The target is an Rz-like spanin.

Target sequence: MRKHPMSEMERERPGDNSGGIKLDLSVNLPTILTMASMLVAAVLYVNNRFADLSNQNTQTDTRLTNVEKRQDSTDAAFTVLRAETVSQNSALRSDLRADMRDLKQSVDTLSSQMMRK

Starting binder sequence: SKKIRKILEKIQKNIKKMLKTVAKNAKKYEKILKKVEALTEASGGPPPPMAIEIAATATTALVTLDAIDKGLKVADEITEKMIKAVKAEEAAAS

Predicted starting complex, target first:
């Protein structure tokens, strides 16, 4: 982060600054920035998996609808379970959408705050 | 850095909430999978197309939910370490 970890001693004083304290802060700051980058990457991974889930739900809803239209076998119990499955797909998407939005906004806020420092 | 610490704590709260949501939904799909398996076995014949598609739907959702769970757990660990690092920096600055 900083230009160089030059001093292993205490901080350089004003006119006699203690490099040790500055080095400690410089080491801690690059470590925190590295962890923030890793956190952003992890959240992006989760967001991409949520996008996969949304695409998969659309595809499976279509397949379930097509199977119903074909009417190969319609036991009342399977029809109820199909409706439960479609409802669960919608509930999953709804449950995670708000949570994912809040998480992304919080991570964006963190990123913005750390870029100004 | 008290501001950064509070933001990180909010992020961790959101991650833990999402982990609970993932677990809740995964249990629902597991129940759907068990129901379709029980109904298929009770029917005594080969699985009908609707049973196949319900099982595929539940299995696909469970696989992706597992990936989300693992990603969130990694994010939780990183956030916890960041909170500890910020606390240490705050102590050094005071």
């Amino acid at each position: 982060m900083r230009k160089h970890p030059m001093s292993e001693m205490e901080r350089e004083r004003p006119g006699d600054n203690s490099g040790g304290i500055k080095l400690d802060l410089s080491v801690n700051l690059p470590t925190i920035l590295t962890m923030a980058s890793m956190l952003v990457a992890a959240v992006l991974y989760v967001n991409n998996r949520f996008a996969d889930l949304s695409n998969q739900n659309t595809q499976t809803d279509t397949r379930l609808t097509n199977v119903e239209k074909r009417q190969d076998s319609t036991d009342a119990a399977f029809t109820v379970l199909r409706a439960e499955t479609v409802s669960q797909n919608s509930a999953l998407r709804s449950d995670l959408r708000a949570d994912m939005r809040d998480l992304k906004q919080s991570v964006d806020t963190l990123s913005s705050q750390m870029m100004r420092k | 850095s008290k501001k950064i610490r509070k933001i990180l704590e909010k992020i961790q709260k959101n991650i833990k909430k999402m982990l609970k949501t993932v677990a809740k939904n995964a249990k629902k799909y597991e129940k759907i999978l068990k129901k379709v398996e029980a109904l298929t076995e009770a029917s005594g014949g080969p699985p009908p197309p609707m049973a196949i598609e319900i099982a595929a739907t539940a299995t696909t959702a469970l696989v992706t939910l597992d990936a989300i769970d693992k990603g969130l757990k990694v994010a939780d660990e990183i956030t916890e370490k960041m909170i500890k690092a910020v606390k240490a920096e705050e102590a050094a600055a005071s």

All structures and binding outcomes here are computed predictions, not laboratory measurements.

## Mutant 1

The binder's Tyr29 hydrogen-bonds to target Gln88 and Asn89, and its Ile32 touches target Leu81, Thr85 and Gln88. Is phenylalanine in place of Tyr29, with valine in place of Ile32, bad news for binding?

Prediction: No, neither good nor bad. Phenylalanine keeps contact without the hydrogen bonds, while valine only grazes the target, so those bonds seem dispensable. Only improvements are carried forward, and the starting binder stays.

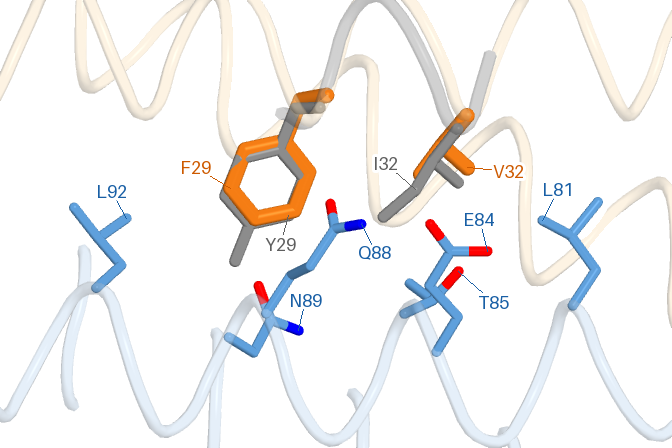
Phenylalanine in place of Tyr29 and valine in place of Ile32 near target Thr85, Gln88 and Asn89, with old side chains gray, new ones orange and target residues blue. Throughout, dashed lines are the polar contacts of just the one model drawn; the description keeps to bonds found in a majority of the models.

## Mutant 2

Binder Thr57 touches target Thr60 and Thr85, and binder Thr60 touches target Gln56. Is binding better with tyrosine in place of both binder threonines?

Prediction: No, about the same. Both rings reach target Leu53, and Tyr57 hydrogen-bonds to target Asn57, but losses elsewhere may offset this.

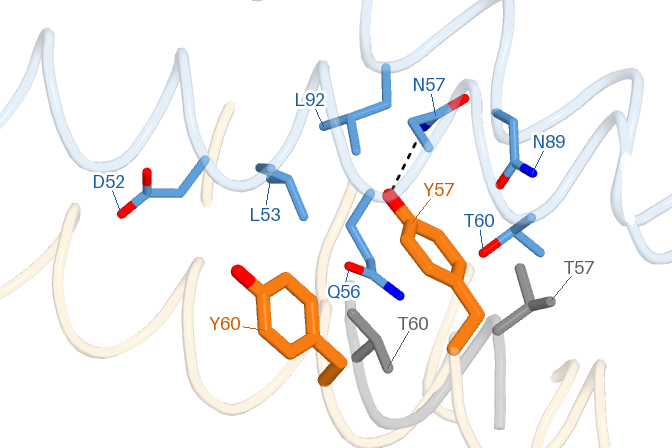
Tyrosine in place of binder Thr57 and Thr60, near target Leu53, Gln56 and Asn57.

## Mutant 3

Binder Val36 rests against target Phe78 and Leu81. With asparagine in place of Val36, does the mutant bind more tightly than the best design so far?

Prediction: No, just as tightly. Asparagine keeps only Leu81, suggesting that this position's contact with Phe78 matters little.

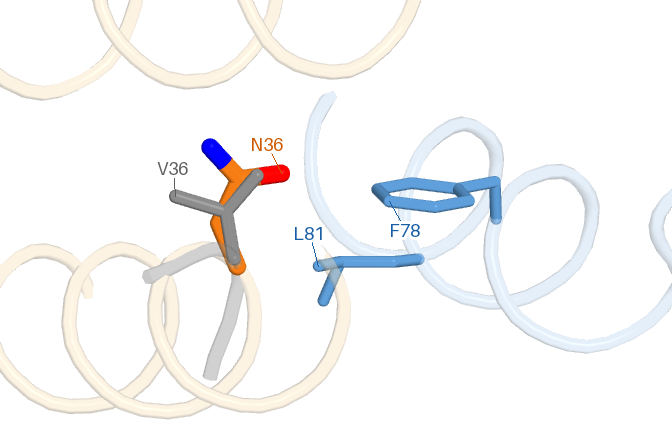
Asparagine in place of Val36, near target Phe78 and Leu81.

## Mutant 4

Binder Lys35 forms a salt bridge with target Glu84, and binder Glu53 touches target Arg63 and Val67. With serine in place of Lys35 and threonine in place of Glu53, does the binder hold on any differently?

Prediction: Not really; same as before. Serine touches target Leu81, and threonine meets target Arg63 and Leu64. The lost salt bridge appears expendable.

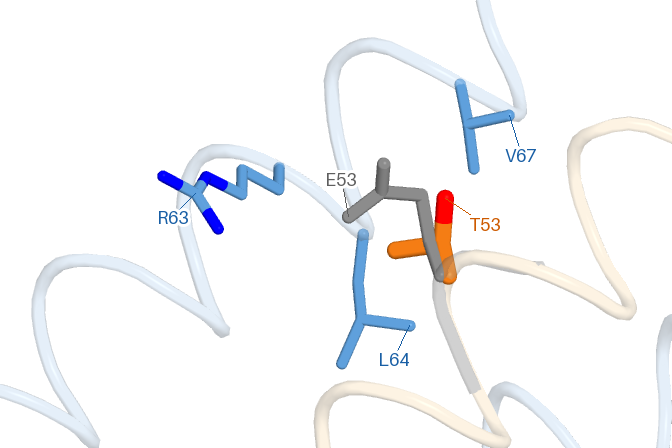
Threonine in place of Glu53, near target Arg63, Leu64 and Val67.

## Mutant 5

Binder Leu8 touches target Leu110, and binder Ile11 sits among target Leu39, Ser106, Val107 and Leu110. Is binding worse with methionine in place of Leu8 and arginine in place of Ile11?

Prediction: Yes, worse. Methionine keeps Leu110, but arginine loses both leucines. A charge probably suits this hydrophobic patch poorly, though neither swap is tested alone.

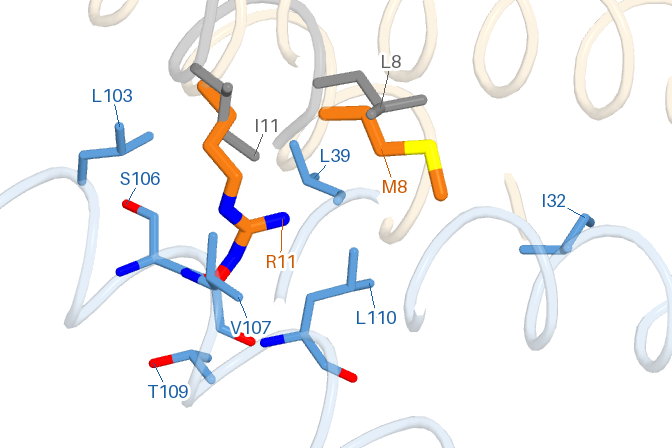
Methionine in place of Leu8 and arginine in place of Ile11, near target Leu39, Val107 and Leu110.

## Mutant 6

Binder Lys28 touches target Gln88, and binder Met50 touches target Val67, Glu68, Phe78 and Arg82. Can we use aspartate in place of Lys28 and isoleucine in place of Met50 without losing binding?

Prediction: Yes, binding should hold steady. Of those partners only Glu68 drops away, which may explain the tolerance.

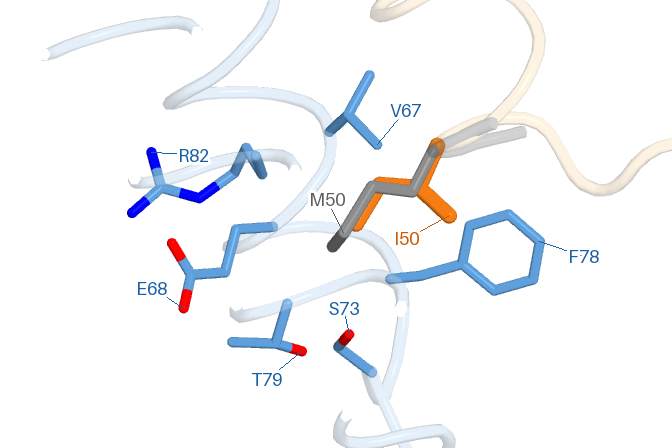
Isoleucine in place of Met50, near target Val67, Phe78 and Arg82.

## Mutant 7

Asn25, on the binder's first helix, hydrogen-bonds to target Gln88 and Asp95 and touches Leu92. Is histidine in place of Asn25 bad news for binding?

Prediction: No, it is good news, and this becomes the best design so far. Histidine keeps both hydrogen bonds and lies against target Ala91, Leu92 and Asp95. Its ring probably helps by adding packing while remaining polar.

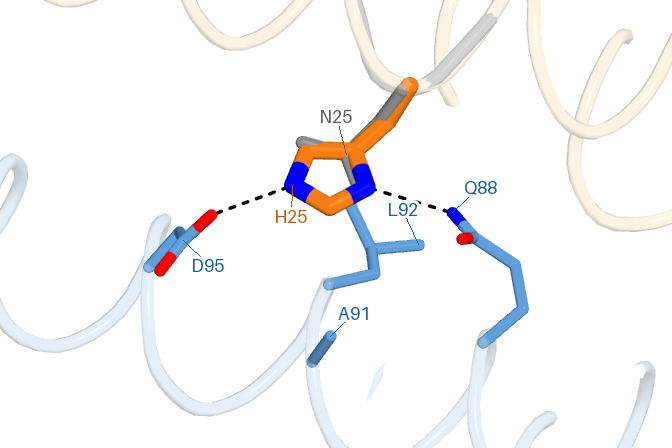
Histidine in place of Asn25, near target Gln88, Ala91, Leu92 and Asp95.

## Mutant 8

Binder Val22 grazes target Leu96, while binder His25 bonds to target Gln88 and Asp95. Is binding better with leucine in place of Val22 and lysine in place of His25?

Prediction: No, worse. Leucine adds no contact. Lysine forms a salt bridge with Asp95 but loses target Gln88 and Ala91. A flexible chain may be a poor substitute for the ring, although leucine could share the blame.

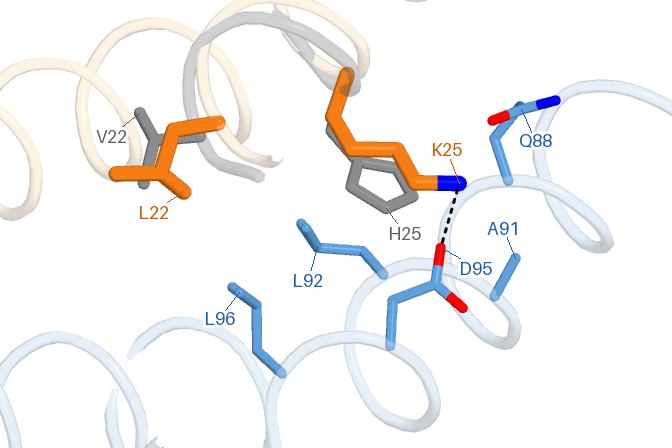
Leucine in place of Val22 and lysine in place of His25, near target Gln88, Asp95 and Leu96.

## Mutant 9

Binder Ile68 touches target Arg49, and binder Glu89 touches target Asn28. With methionine in place of Ile68 and alanine in place of Glu89, does the mutant bind more tightly than the best design so far?

Prediction: No, just as tightly. Methionine adds target Phe50 and Leu96, while alanine only skims the target, so gain and loss may cancel.

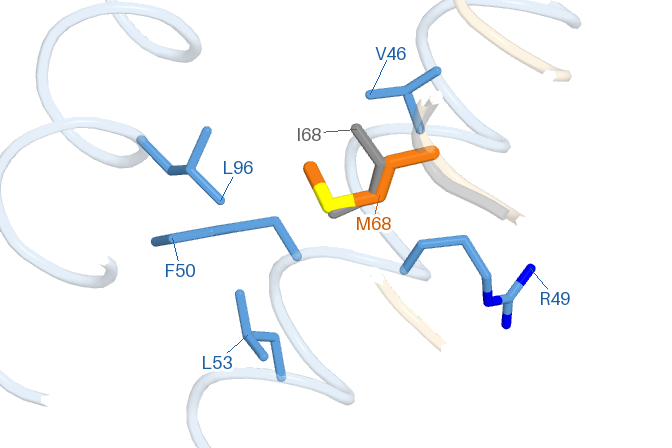
Methionine in place of Ile68, near target Arg49, Phe50 and Leu96.

## Mutant 10

Binder Met18 touches target Leu96, Asp99 and Met100; binder Met50 touches target Val67, Ser73, Phe78 and Arg82. With phenylalanine in place of Met18 and isoleucine in place of Met50, does the binder hold on any differently?

Prediction: Yes, it holds on better, and both swaps are kept. Phenylalanine also reaches target Val46 and Leu103, while isoleucine gives up Ser73. Since the isoleucine brings no gain in mutant 6, fuller hydrophobic packing by the ring is the likelier cause, though it is not tested alone.

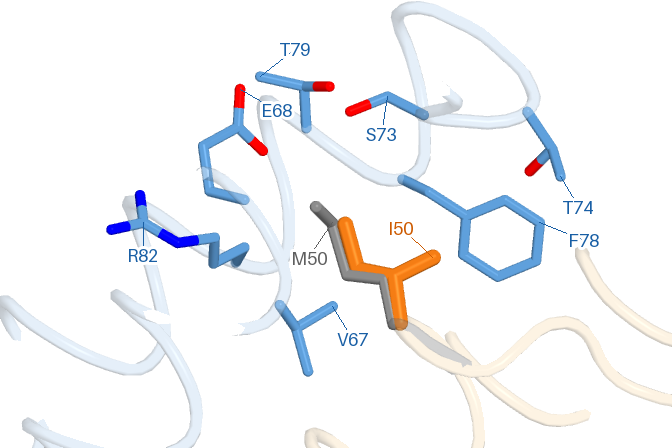
Isoleucine in place of Met50, near target Val67, Ser73, Phe78 and Arg82.

## Mutant 11

Binder Lys3 touches target Gln113, and binder Lys10 brushes target Ser106. With glutamate in place of Lys3 and glutamine in place of Lys10, is the mutant worse at binding than the best design so far?

Prediction: No, they are comparable. Glutamate hydrogen-bonds to Gln113, and glutamine stays marginal. Neither positive charge seems necessary.

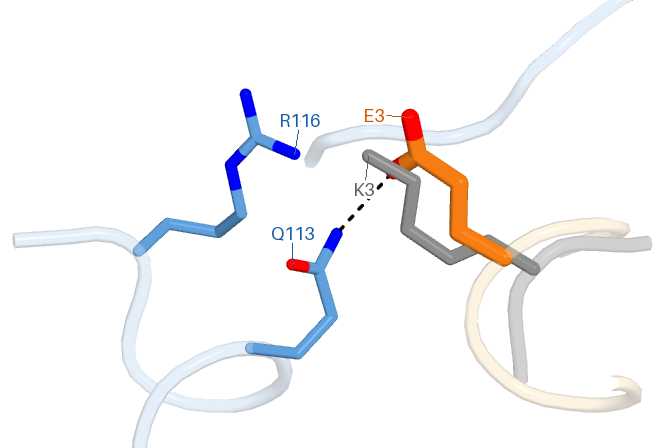
Glutamate in place of Lys3, near target Gln113 and Arg116.

## Mutant 12

Binder Lys10 brushes target Ser106; binder Tyr29 touches target Gln88 and Leu92 and hydrogen-bonds to Asn89. Can we use glutamine in place of Lys10 and histidine in place of Tyr29 without losing binding?

Prediction: Yes, binding should improve, and both swaps are kept. Glutamine still hardly reaches the target, while histidine keeps tyrosine's partners but loses the bond to Asn89's backbone. A smaller polar ring may fit better, but the contacts do not explain the gain.

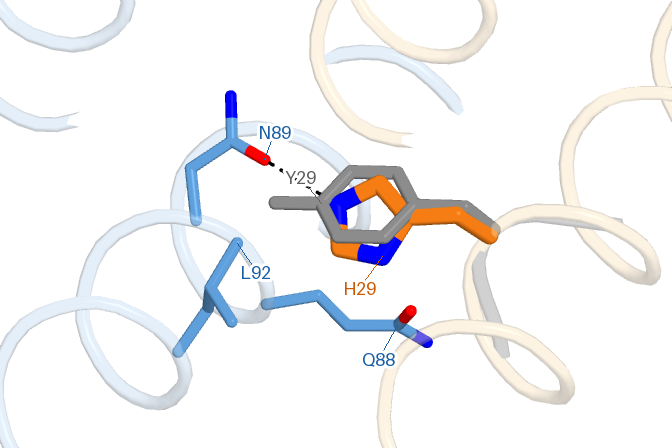
Histidine in place of Tyr29, near target Gln88, Asn89 and Leu92.

## Mutant 13

Binder Phe18 nestles among target Val46, Leu96, Asp99, Met100 and Leu103, and binder His25 hydrogen-bonds to target Asp95. Is isoleucine in place of Phe18, with phenylalanine in place of His25, bad news for binding?

Prediction: Yes, very bad news: the drop is large. Isoleucine misses Val46 and Leu96, and phenylalanine packs like histidine but cannot bond to Asp95. Either loss, or both, could be responsible.

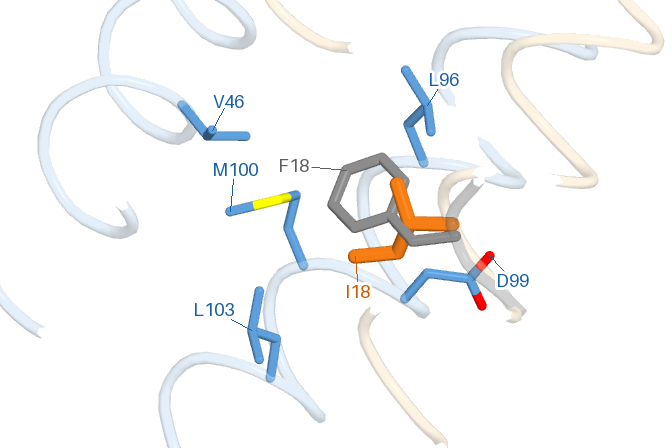
Isoleucine in place of Phe18, near target Val46, Leu96 and Met100.

## Mutant 14

Binder Gln10 grazes target Ser106, and binder Met82 lies against target Met35, Ala36 and Leu39. Is binding better with lysine in place of Gln10 and leucine in place of Met82?

Prediction: No, about the same. Leucine, similarly hydrophobic, keeps those partners and adds target Ile32. That lysine can return hints that His29 matters more than Gln10 in mutant 12.

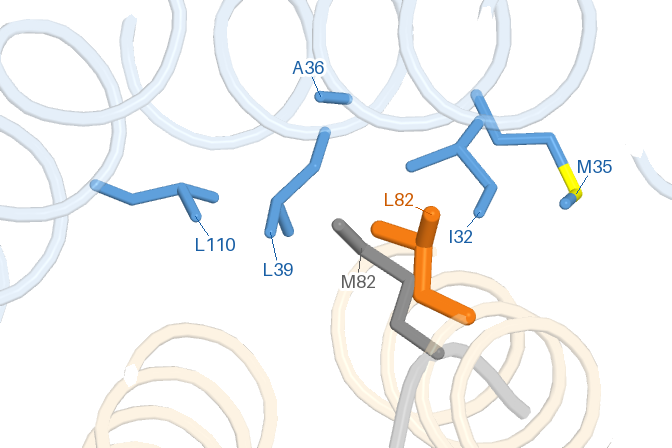
Leucine in place of Met82, near target Ile32, Met35 and Leu39.

## Mutant 15

Binder Ala51 touches target Phe78, and binder Met82 touches target Met35, Ala36 and Leu39. With tryptophan in place of both Ala51 and Met82, does the mutant bind more tightly than the best design so far?

Prediction: No, less tightly. Trp51 keeps Phe78 and Trp82 adds target Leu110 and Met114, but binder Ile11, His29 and Val36 lose contacts. The bulky rings may disturb the first helix's fit.

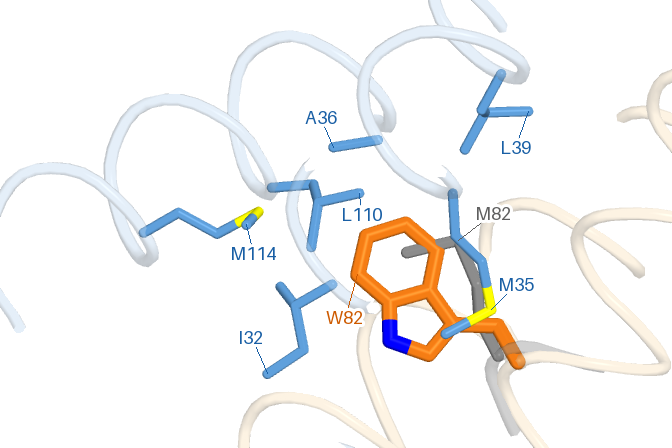
Tryptophan in place of Met82, near target Met35, Leu110 and Met114.

## Mutant 16

Binder Met82 rests on target Met35, Ala36 and Leu39, and binder Glu89 now grazes target Ile32. With tyrosine in place of Met82 and aspartate in place of Glu89, does the binder hold on any differently?

Prediction: Not really; about as well as before. The binder shifts, however: tyrosine hydrogen-bonds to target Asn28 and the backbone of Asp24, and aspartate skims target Ile21. New polar contacts may balance packing lost by binder Ile11 and Phe18.

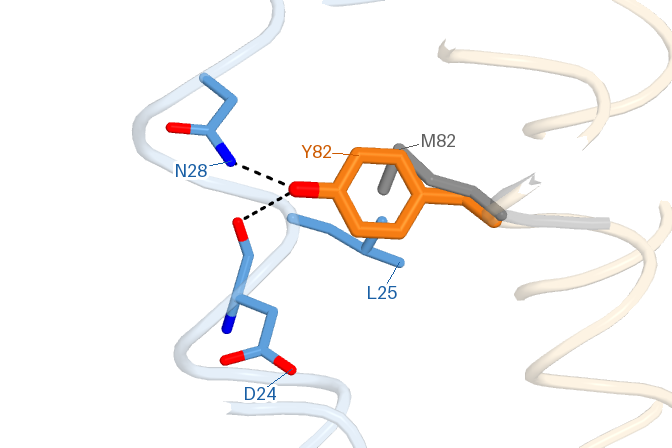
Tyrosine in place of Met82, near target Asp24, Leu25 and Asn28, with the old binder laid onto the new pose.

## Mutant 17

Binder Ile7 touches target Thr109, Leu110 and Gln113; binder Gly71 scarcely meets target Ala42, Tyr45 and Val46. Is binding worse with leucine in place of Ile7 and serine in place of Gly71?

Prediction: No, it is comparable. Leucine keeps the same partners and serine settles against Tyr45, changes probably too modest to matter.

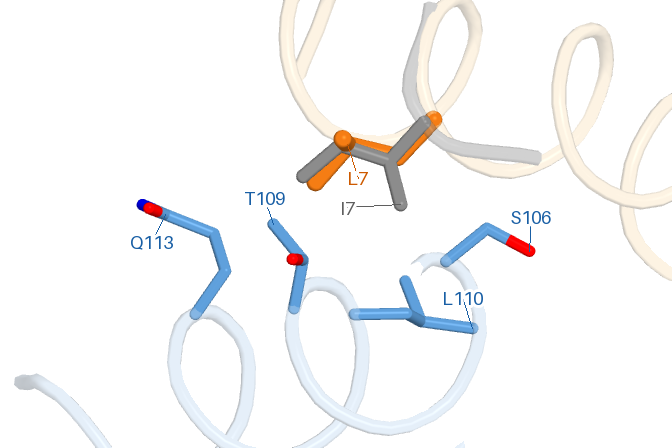
Leucine in place of Ile7, near target Thr109, Leu110 and Gln113.

## Mutant 18

Binder Leu65 touches target Leu92, and binder Glu89 grazes target Ile32. Can we use alanine in place of both Leu65 and Glu89 without losing binding?

Prediction: No, binding likely drops. Neither alanine keeps a lasting contact with the target. Ala89 is tolerated in mutant 9, so lost packing against Leu92 is the likelier, though unproven, cause.

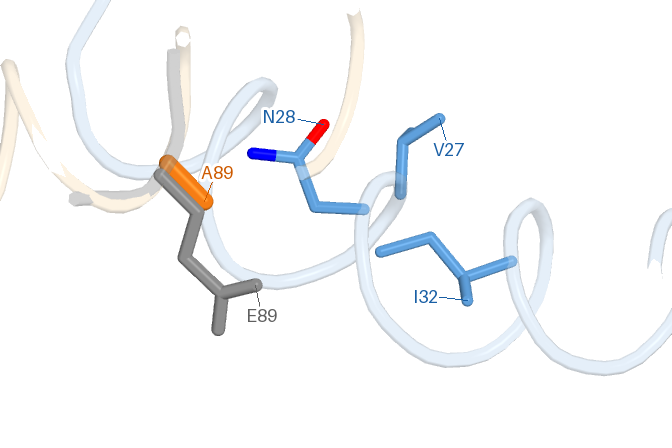
Alanine in place of Glu89, near target Val27, Asn28 and Ile32.

## Mutant 19

Binder Asn14 hydrogen-bonds to target Ser106 and the backbone of Asp102; binder Thr64 touches target Arg49 and Leu53 and bonds to Gln56. Is lysine in place of Asn14, with tryptophan in place of Thr64, bad news for binding?

Prediction: No, neither good nor bad. Lysine preserves asparagine's bonds. Tryptophan trades threonine's hydrogen bond for packing against target Asp52 and Gln56, apparently an even exchange.

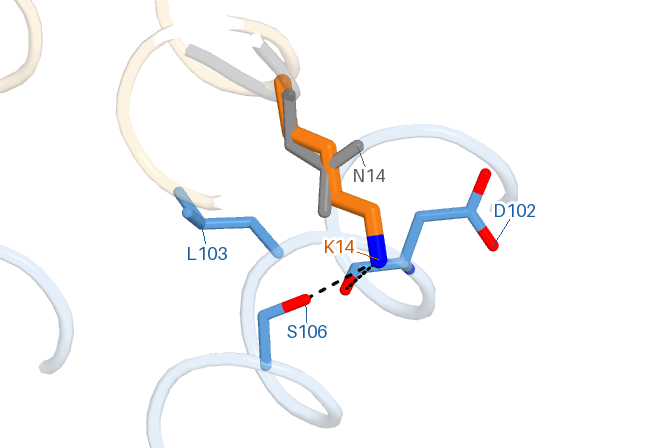
Lysine in place of Asn14, near target Asp102, Leu103 and Ser106.

## What the target wants

The best design overall is mutant 12: SKKIRKILEQIQKNIKKFLKTVAKHAKKHEKILKKVEALTEASGGPPPPIAIEIAATATTALVTLDAIDKGLKVADEITEKMIKAVKAEEAAAS

It carries glutamine in place of Lys10, phenylalanine in place of Met18, histidine in place of Asn25 and Tyr29, and isoleucine in place of Met50. It is predicted to bind far better than the starting binder, with a confidently modelled interface.

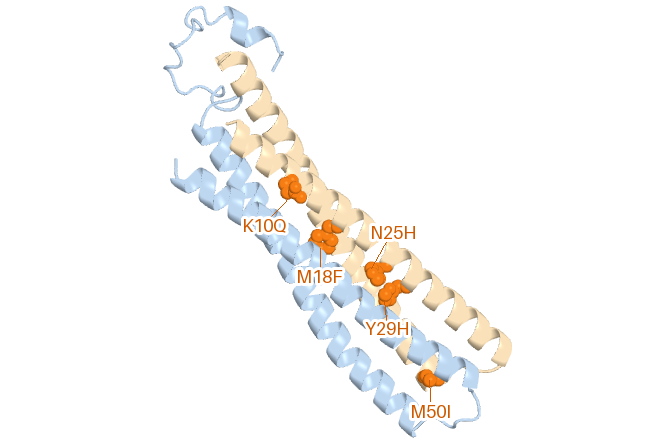
The final complex, with the target pale blue, the binder pale orange and side chains that differ from the start as orange spheres.

The predictions favor rings along the binder's first helix, each matched to its surroundings. The clearest case is His25, which combines packing with a hydrogen bond to target Asp95. Paired swaps also support Phe18, among target Val46, Leu96, Met100 and Leu103, and His29, beside target Asn89. Hydrophobic side chains appear worth keeping at binder positions 11 and 65, while methionine or leucine suits position 82.

The predictions disfavor mutants that put a charge at binder position 11, replace His25 with lysine or phenylalanine, shrink Phe18 or Leu65, or put tryptophan at both 51 and 82, though each warning rests on a double swap. Extra contacts along the second helix bring no predicted gain, so this target seems to reward well-matched chemistry more than added bulk.